# Designing a nanobody against elongation factor 1-beta

The target is elongation factor 1-beta from Thermoplasmatales.

Target sequence: MFAITADSQGRDIMGDVAVVLKILPESADVSMEELMDKIREKIKPLCEINKSYLEEIGFGLKAIKFEVIVPDEEGKIDRVEEAISAINGVAQVDSEDVTLV

Starting nanobody, numbered sequentially like the target: QVQLQESGGGLVQAGGSLKLSCTASGLSSDVFALGWFRQIARKKREFVASILYETDRANYLDSVKGRFIISRDDAKNTLYLQMNSLKPEDTAVYYCAALDRSDLYPGGDLFTYWGQGTQVTVSS

Predicted complex (target, then binder):
């Protein structure tokens, strides 16, 4: 099965990438639900969001995880990361587990 | 090479105070947080306090809030834990730790460096 077939939205997609984004907050006192909502709002026009959850990272801190589907095109993942990095309350964004789908 | 060395542990009576120090060397520019953990005999290592490297915002285990104060001195590369109103339940080996990113792979996995530990004993 090839990724070049049109999806249910009628787009001609040559392939997508599943990306796990890991977001570190600036403080343990930041409302994680509010920060997750801001992230969703910012990236919704850039990618498809499969799921989001919190991960314990120790030191009294949690990371926010987003599993997203991004077009397999140059700069697309970077654009998502940049949008998240610009949000107040975000200290760091990294992509993990990049997989062609 | 990251090295963390604790000092300042010892024996103290309940209600007393101790100040722990941790000197750090070799920390990368990607250090995210510094912290203190403790291990009570036959229990898992427990988070006590942390401080975010860039902002100095502190986080505490609920049971030590108001009694313990984490701080650091950048000029001396030293992390501190001021422990006040000590209780016998605070008896443990205290470890300094640093949360840093691994430079080995894309994706920036987090890695924890640990010190050797210093014993704090609080007598009733």
């Amino acid at each position: 099965m090839f990724a070049i077939t049109a999806d249910s939205q009628g787009r001609d997609i040559m392939g997508d990438v599943a990306v796990v984004l890991k977001i570190l907050p600036e403080s343990a006192d930041v409302s994680m639900e509010e920060l997750m909502d801001k992230i969703r709002e910012k990236i919704k026009p850039l990618c498809e969001i499969n799921k989001s959850y919190l991960e314990e990272i120790g030191f009294g801190l949690k990371a926010i995880k987003f599993e997203v589907i991004v077009p397999d095109e140059e700069g697309k993942i970077d654009r998502v990361e940049e949008a998240i990095s610009a949000i107040n309350g975000v200290a760091q964004v990294d992509s993990e587990d990049v997989t062609l789908v | 090479q990251v090295q963390l060395q604790e000092s300042g542990g010892g024996l103290v009576q309940a209600g007393g105070s101790l100040k722990l120090s941790c000197t750090a060397s070799g920390l990368s520019s990607d250090v995210f947080a510094l912290g203190w953990f403790r291990q009570i005999a036959r229990k898992k290592r427990e988070f006590v306090a942390s401080i975010l490297y860039e902002t100095d915002r502190a986080n505490y285990l609920d049971s030590v809030k108001g009694r313990f104060i984490i701080s650091r001195d950048d000029a001396k590369n030293t992390l501190y834990l001021q422990m006040n109103s000590l209780k016998p339940e605070d008896t443990a080996v205290y470890y300094c730790a640093a949360l840093d990113r691994s430079d080995l792979y894309p994706g920036g996995d987090l890695f924890t460096y640990w010190g050797q530990g210093t014993q704090v004993t609080v007598s009733s």

All structures and binding outcomes here are computed predictions, not laboratory measurements.

## Mutant 1

Binder L110, in CDR3, grazes target K22, L24 and I57. Suppose L to F at position 110 is introduced. What happens to binding?

Result: Little change is predicted, so the starting design remains the running best. The ring rests against target L24, apparently a fair exchange of one hydrophobic side chain for another.

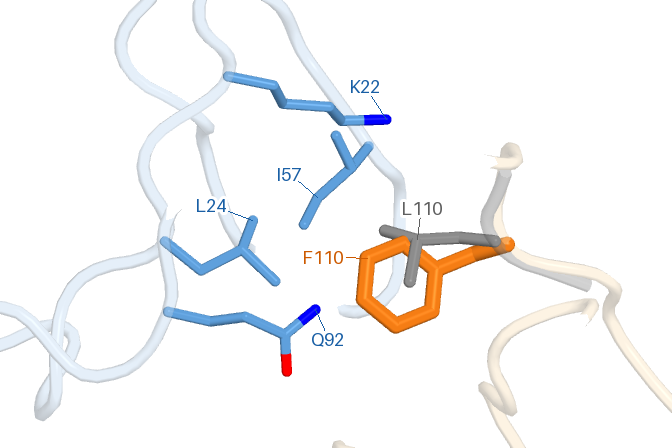
L to F at position 110 near target K22, L24 and I57, with the old side chain gray, the new one orange and target residues blue. Each close-up shows one of several predicted models, with close polar atoms joined by dashes; the text follows the consensus of the predictions, so the two can differ.

## Mutant 2

Binder L52, in CDR2, lies against target E26 and L61. Does L to R at position 52 undermine the running best?

Result: Yes, predicted binding weakens, and the model finds no reliable binding arrangement. Despite the acidic E26 nearby, a charged side chain may be a poor neighbor for target L61.

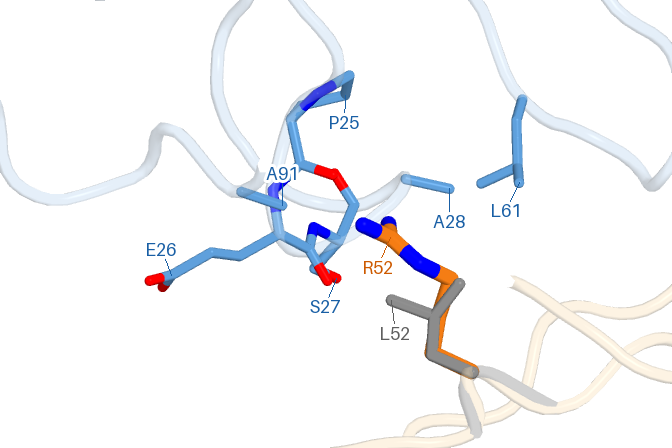
L to R at position 52, overlaid on the earlier pose, near target E26 and L61.

## Mutant 3

Binder F32, in CDR1, covers target L24 and L61. Is F to M at position 32 bad news for binding?

Result: Yes, predicted binding suffers, and the mutant's placement is uncertain. Methionine is hydrophobic too, but these leucines may prefer a broad, rigid ring.

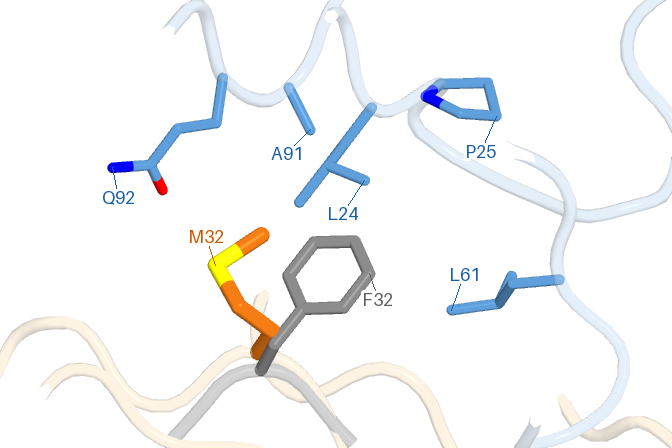
F to M at position 32 near target L24 and L61.

## Mutant 4

Binder S50, in CDR2, touches target F59 and hydrogen-bonds to its backbone. What would S to R at position 50 do?

Result: Binding is predicted to weaken, with no dependable pose. Arginine probably cannot reproduce serine's short hydrogen bond in so little space.

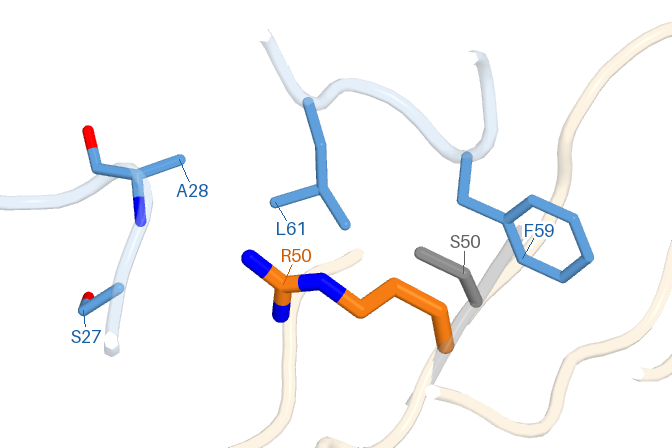
S to R at position 50 near target F59 and L61.

## Mutant 5

Binder A33, in CDR1, sits against target F59, while R101, in CDR3, brushes target Q92 and D94. Do A to K at position 33 and R to K at position 101 undermine the running best?

Result: Yes, predicted binding falls sharply, and no clear pose emerges. A long, charged lysine beside target F59 is the likelier culprit, though neither mutation is tested alone.

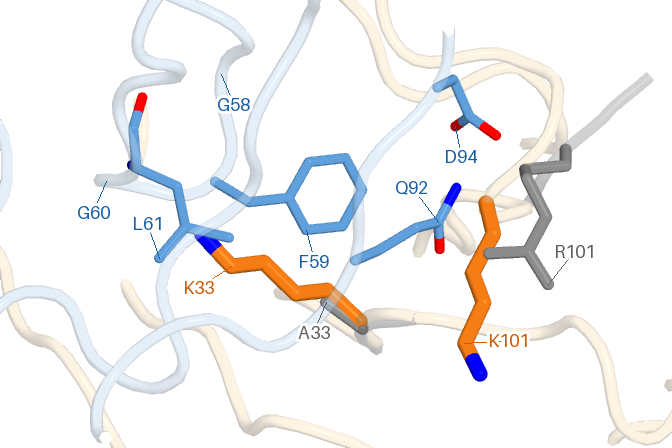
A to K at position 33 and R to K at position 101, overlaid on the earlier pose, near target F59, Q92 and D94.

## Mutant 6

In CDR3, binder D103 has no lasting target contact, and D109 lies near the similarly charged target E96. Are D to S at position 103 and D to E at position 109 bad news?

Result: No, the prediction is neutral, and neither is kept. Binder S103 stays out of contact, E109 lies near target E96 and D97, and N59 leaves target A28. Exchanging one acid for another presumably preserves the repulsion.

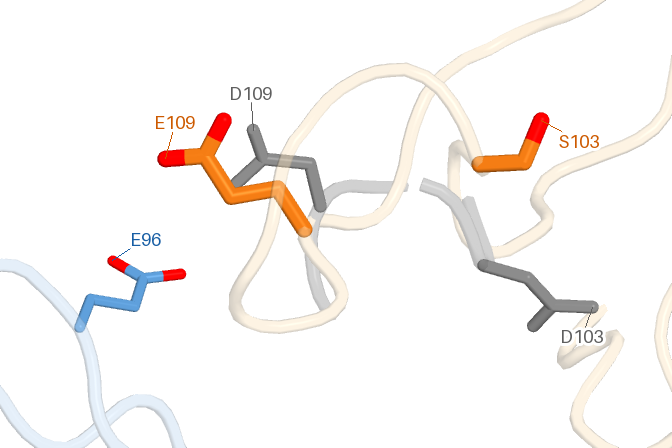
D to S at position 103 and D to E at position 109, with target E96.

## Mutant 7

Binder G35, at the end of CDR1, just reaches target F59. Suppose G to R at position 35 is introduced. How does binding respond?

Result: It is predicted to become far weaker, with no trustworthy pose. Glycine likely leaves room for the target's ring, room that arginine would fill.

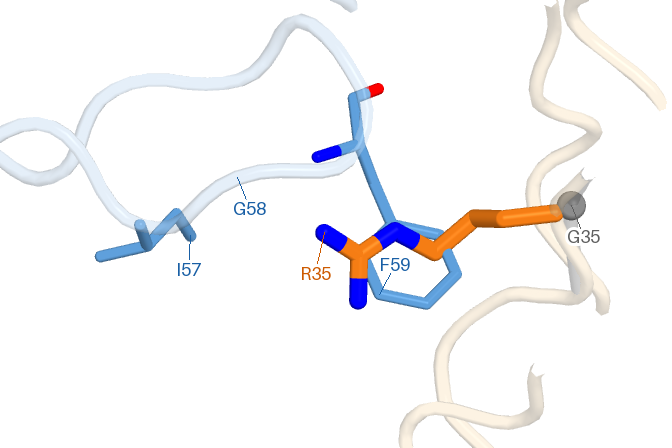
G to R at position 35, overlaid on the earlier pose, near target I57, G58 and F59.

## Mutant 8

Binder L99, in CDR3, presses against target F59. Does L to I at position 99 undermine the running best?

Result: Yes, modelled binding declines, and the pose becomes uncertain. Isoleucine branches closer to the backbone, which suggests that shape matters here as well as hydrophobicity.

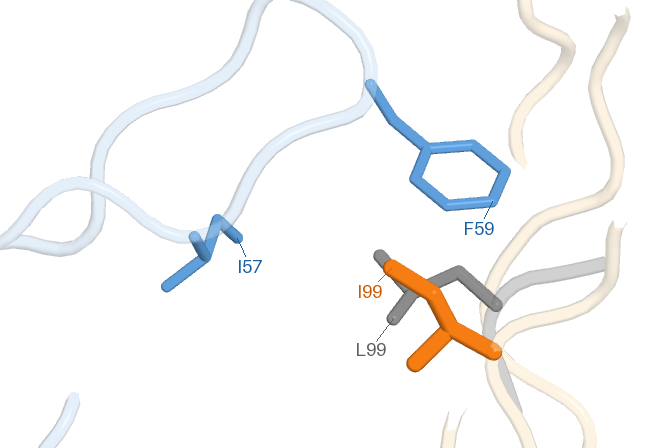
L to I at position 99 near target I57 and F59.

## Mutant 9

Binder F32 covers target L24 and L61, and T112, in CDR3, touches target F59. Are F to D at position 32 and T to F at position 112 bad news?

Result: Yes, predicted binding suffers, without a settled pose. Aspartate puts charge against leucines, and the added ring may crowd target F59. Either could be responsible.

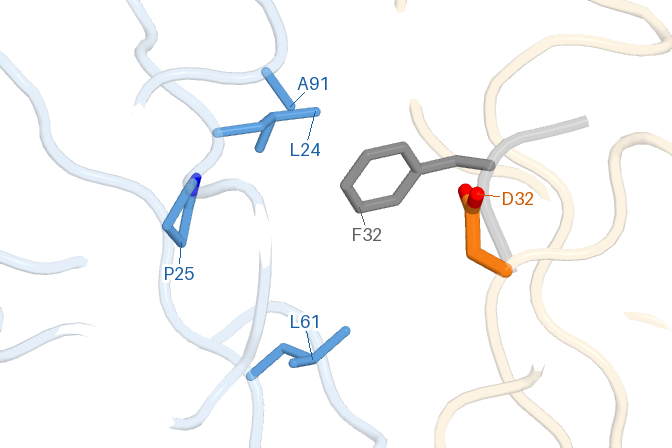
F to D at position 32 near target L24 and L61.

## Mutant 10

Binder F32 and L52 both touch target L61, with F32 also reaching L24 and L52 reaching E26. What would F to L at position 32 and L to R at position 52 do together?

Result: Binding is expected to weaken, and the model cannot place the mutant reliably. The arginine is already unfavorable alone, so this says little about leucine beyond its failure to compensate.

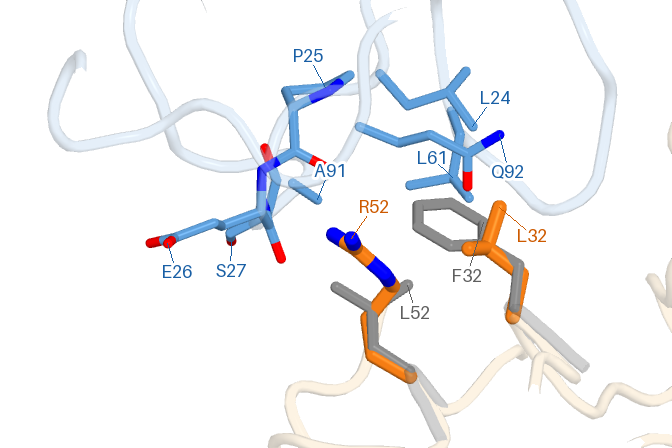
F to L at position 32 and L to R at position 52, overlaid on the earlier pose, near target L24, E26 and L61.

## Mutant 11

Binder R57, in CDR2, leans on target S27. Does R to S at position 57 undermine the running best?

Result: No, predicted binding improves, and this mutant becomes the running best. Serine stays against target S27 and hydrogen-bonds to it and to the backbone of A28. Binder T55 and N59 gain hydrogen bonds to the backbones of target E26 and G60, respectively. The smaller side chain probably lets CDR2 settle against the target's loop.

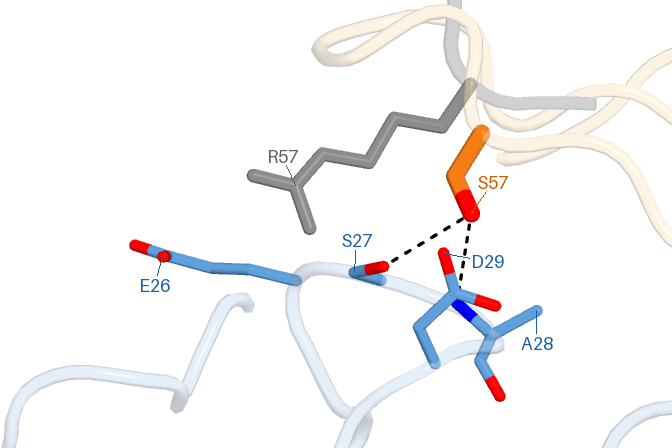
R to S at position 57 near target S27 and A28.

## Mutant 12

Binder N59, in CDR2, touches target A28 and G60 and hydrogen-bonds to the latter's backbone. Binder L110 skims target L24. Are N to F at position 59 and L to I at position 110 bad news?

Result: Yes, predicted binding drops, and no convincing pose remains. Phenylalanine cannot make asparagine's hydrogen bond, but the isoleucine may contribute too.

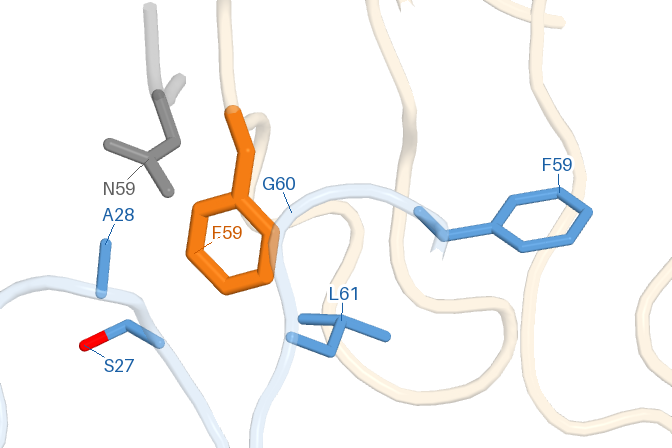
N to F at position 59 near target A28 and G60.

## Mutant 13

In the running best, binder T55, in CDR2, hydrogen-bonds to the backbone of target E26, and R101 forms a salt bridge with target D94. Suppose T to I at position 55 and R to Y at position 101 are introduced. What follows?

Result: Binding is predicted to weaken. Binder I55 rests on target E26 and Y101 on target Q92. Packing replaces the polar interactions, and either loss could explain the decline.

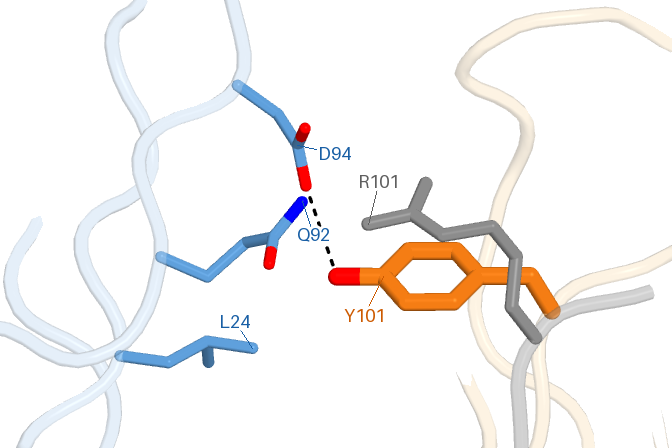
R to Y at position 101 near target Q92 and D94.

## Mutant 14

Binder L52 now lies against target S27 and L61. Does L to F at position 52 undermine the running best?

Result: Yes, predicted binding weakens. The ring reaches target P25 and E26 as well as S27 and L61, but binder S57 loses its hydrogen bond to target S27. With these neighbors, the extra bulk may disturb the fit of CDR2.

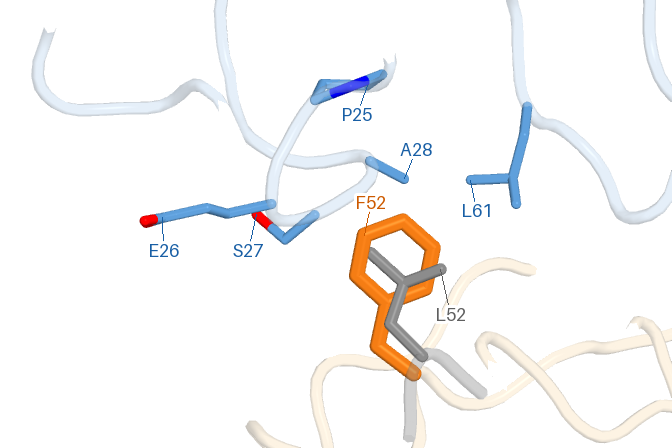
L to F at position 52 near target P25, E26, S27 and L61.

## Mutant 15

Binder L34, in CDR1, hardly meets target F59, while S57 hydrogen-bonds to target S27 and the A28 backbone. Are L to M at position 34 and S to K at position 57 bad news?

Result: Yes, modelled binding suffers. Methionine remains marginal, and lysine merely leans on target S27. The hydrogen bonds from binder positions 55, 57 and 59 disappear. This resembles the earlier arginine, suggesting that long side chains fit poorly at 57, although the methionine's effect is not isolated.

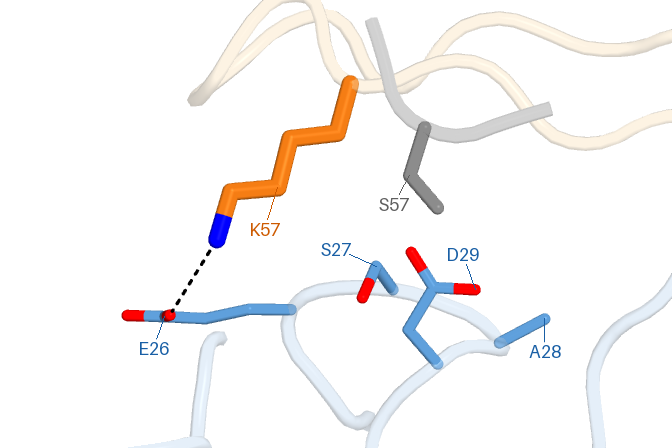
S to K at position 57 near target S27 and A28.

## Mutant 16

Binder T55 hydrogen-bonds to the backbone of target E26, and G108, in CDR3, grazes target D94. What would T to I at position 55 and G to F at position 108 do?

Result: Weaker binding is predicted. Isoleucine only brushes target E26, and the ring lies on target D94. Binder S57 loses its packing against target S27, and N59 its hydrogen bond to target G60. Both mutations put hydrophobic groups against acidic residues, plausibly a poor match.

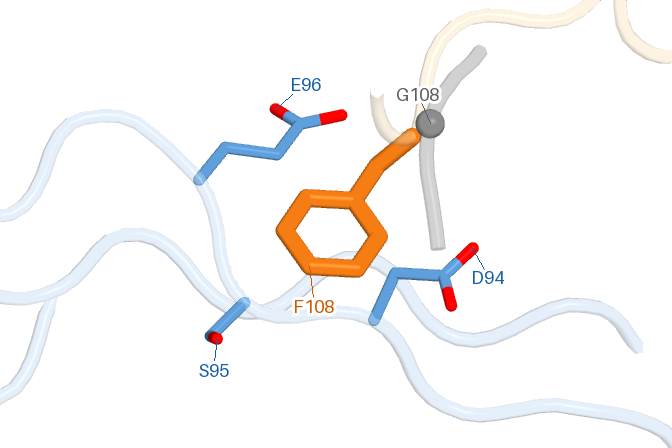
G to F at position 108 near target D94.

## Mutant 17

Binder E54, in CDR2, makes no sustained target contact. Does E to R at position 54 undermine the running best?

Result: No, predicted binding keeps pace, though the mutation is not kept. Arginine also stays clear of the target, which probably explains why reversing the charge matters little.

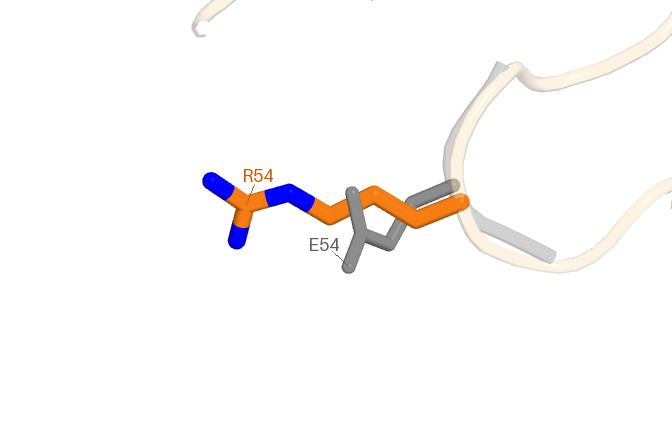
E to R at position 54, with no target residue close enough to draw.

## Mutant 18

Binder F32 covers target L24 and L61, and L52 touches target S27 and L61. Are F to Y at position 32 and L to F at position 52 bad news?

Result: No, predicted binding rises greatly, making this the running best. Tyrosine keeps both leucine contacts, touches target P25 and hydrogen-bonds to its backbone. Binder F52 spans target E26, S27, A28 and L61.

Elsewhere, binder L110 gains contact with target I57, and R101 trades its salt bridge for a hydrogen bond to target Q92. Binder S57 and N59 lose their hydrogen bonds to target S27 and G60, respectively. Since F52 alone is unfavorable, tyrosine likely either drives the gain or helps the neighboring ring fit. It is never tested alone.

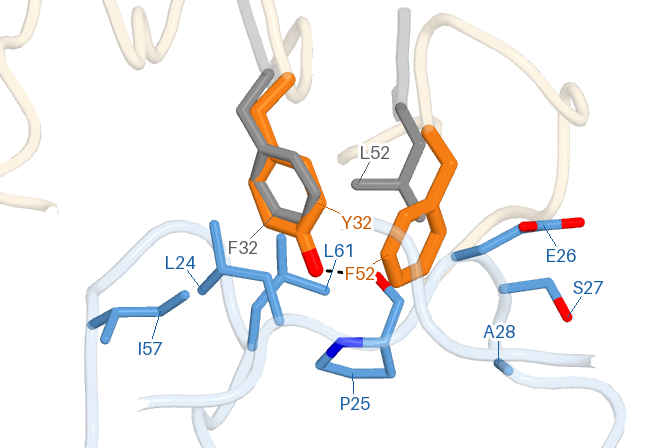
F to Y at position 32 and L to F at position 52 near target L24, P25, S27 and L61.

## What the predictions favor

The best design overall carries F to Y at position 32, L to F at position 52 and R to S at position 57. It is predicted to bind far better than the start, with moderate confidence in the modelled interface.

Final sequence: QVQLQESGGGLVQAGGSLKLSCTASGLSSDVYALGWFRQIARKKREFVASIFYETDSANYLDSVKGRFIISRDDAKNTLYLQMNSLKPEDTAVYYCAALDRSDLYPGGDLFTYWGQGTQVTVSS

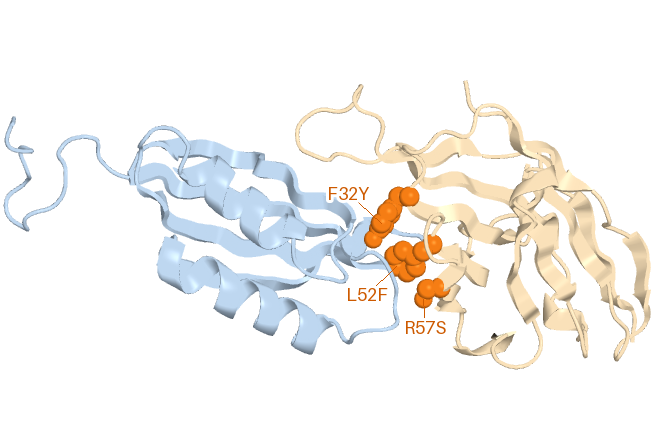
The final complex, with the target pale blue, the binder pale orange and side chains that differ from the start as orange spheres.

The predictions favor a snug, uncharged pocket around target F59. It is lined by binder framework residues F37 and F47, along with A97, L99 and T112, while S50 hydrogen-bonds to the target backbone. Positions 33, 35 and 50 appear to need small side chains, and 99 prefers leucine to isoleucine.

Over target L24 and L61, they favor an aromatic ring at binder position 32, best as tyrosine paired with F52. Along target E26 to A28, they favor small hydrogen-bonding side chains, namely binder T55 and S57. Binder R101, G108 and L110 add contacts with the target's strands, though their individual value is less certain.

The changes to avoid, by these predictions, are long charged side chains around target F59 or at binder positions 52 and 57, loss of the ring at 32, and F52 without Y32.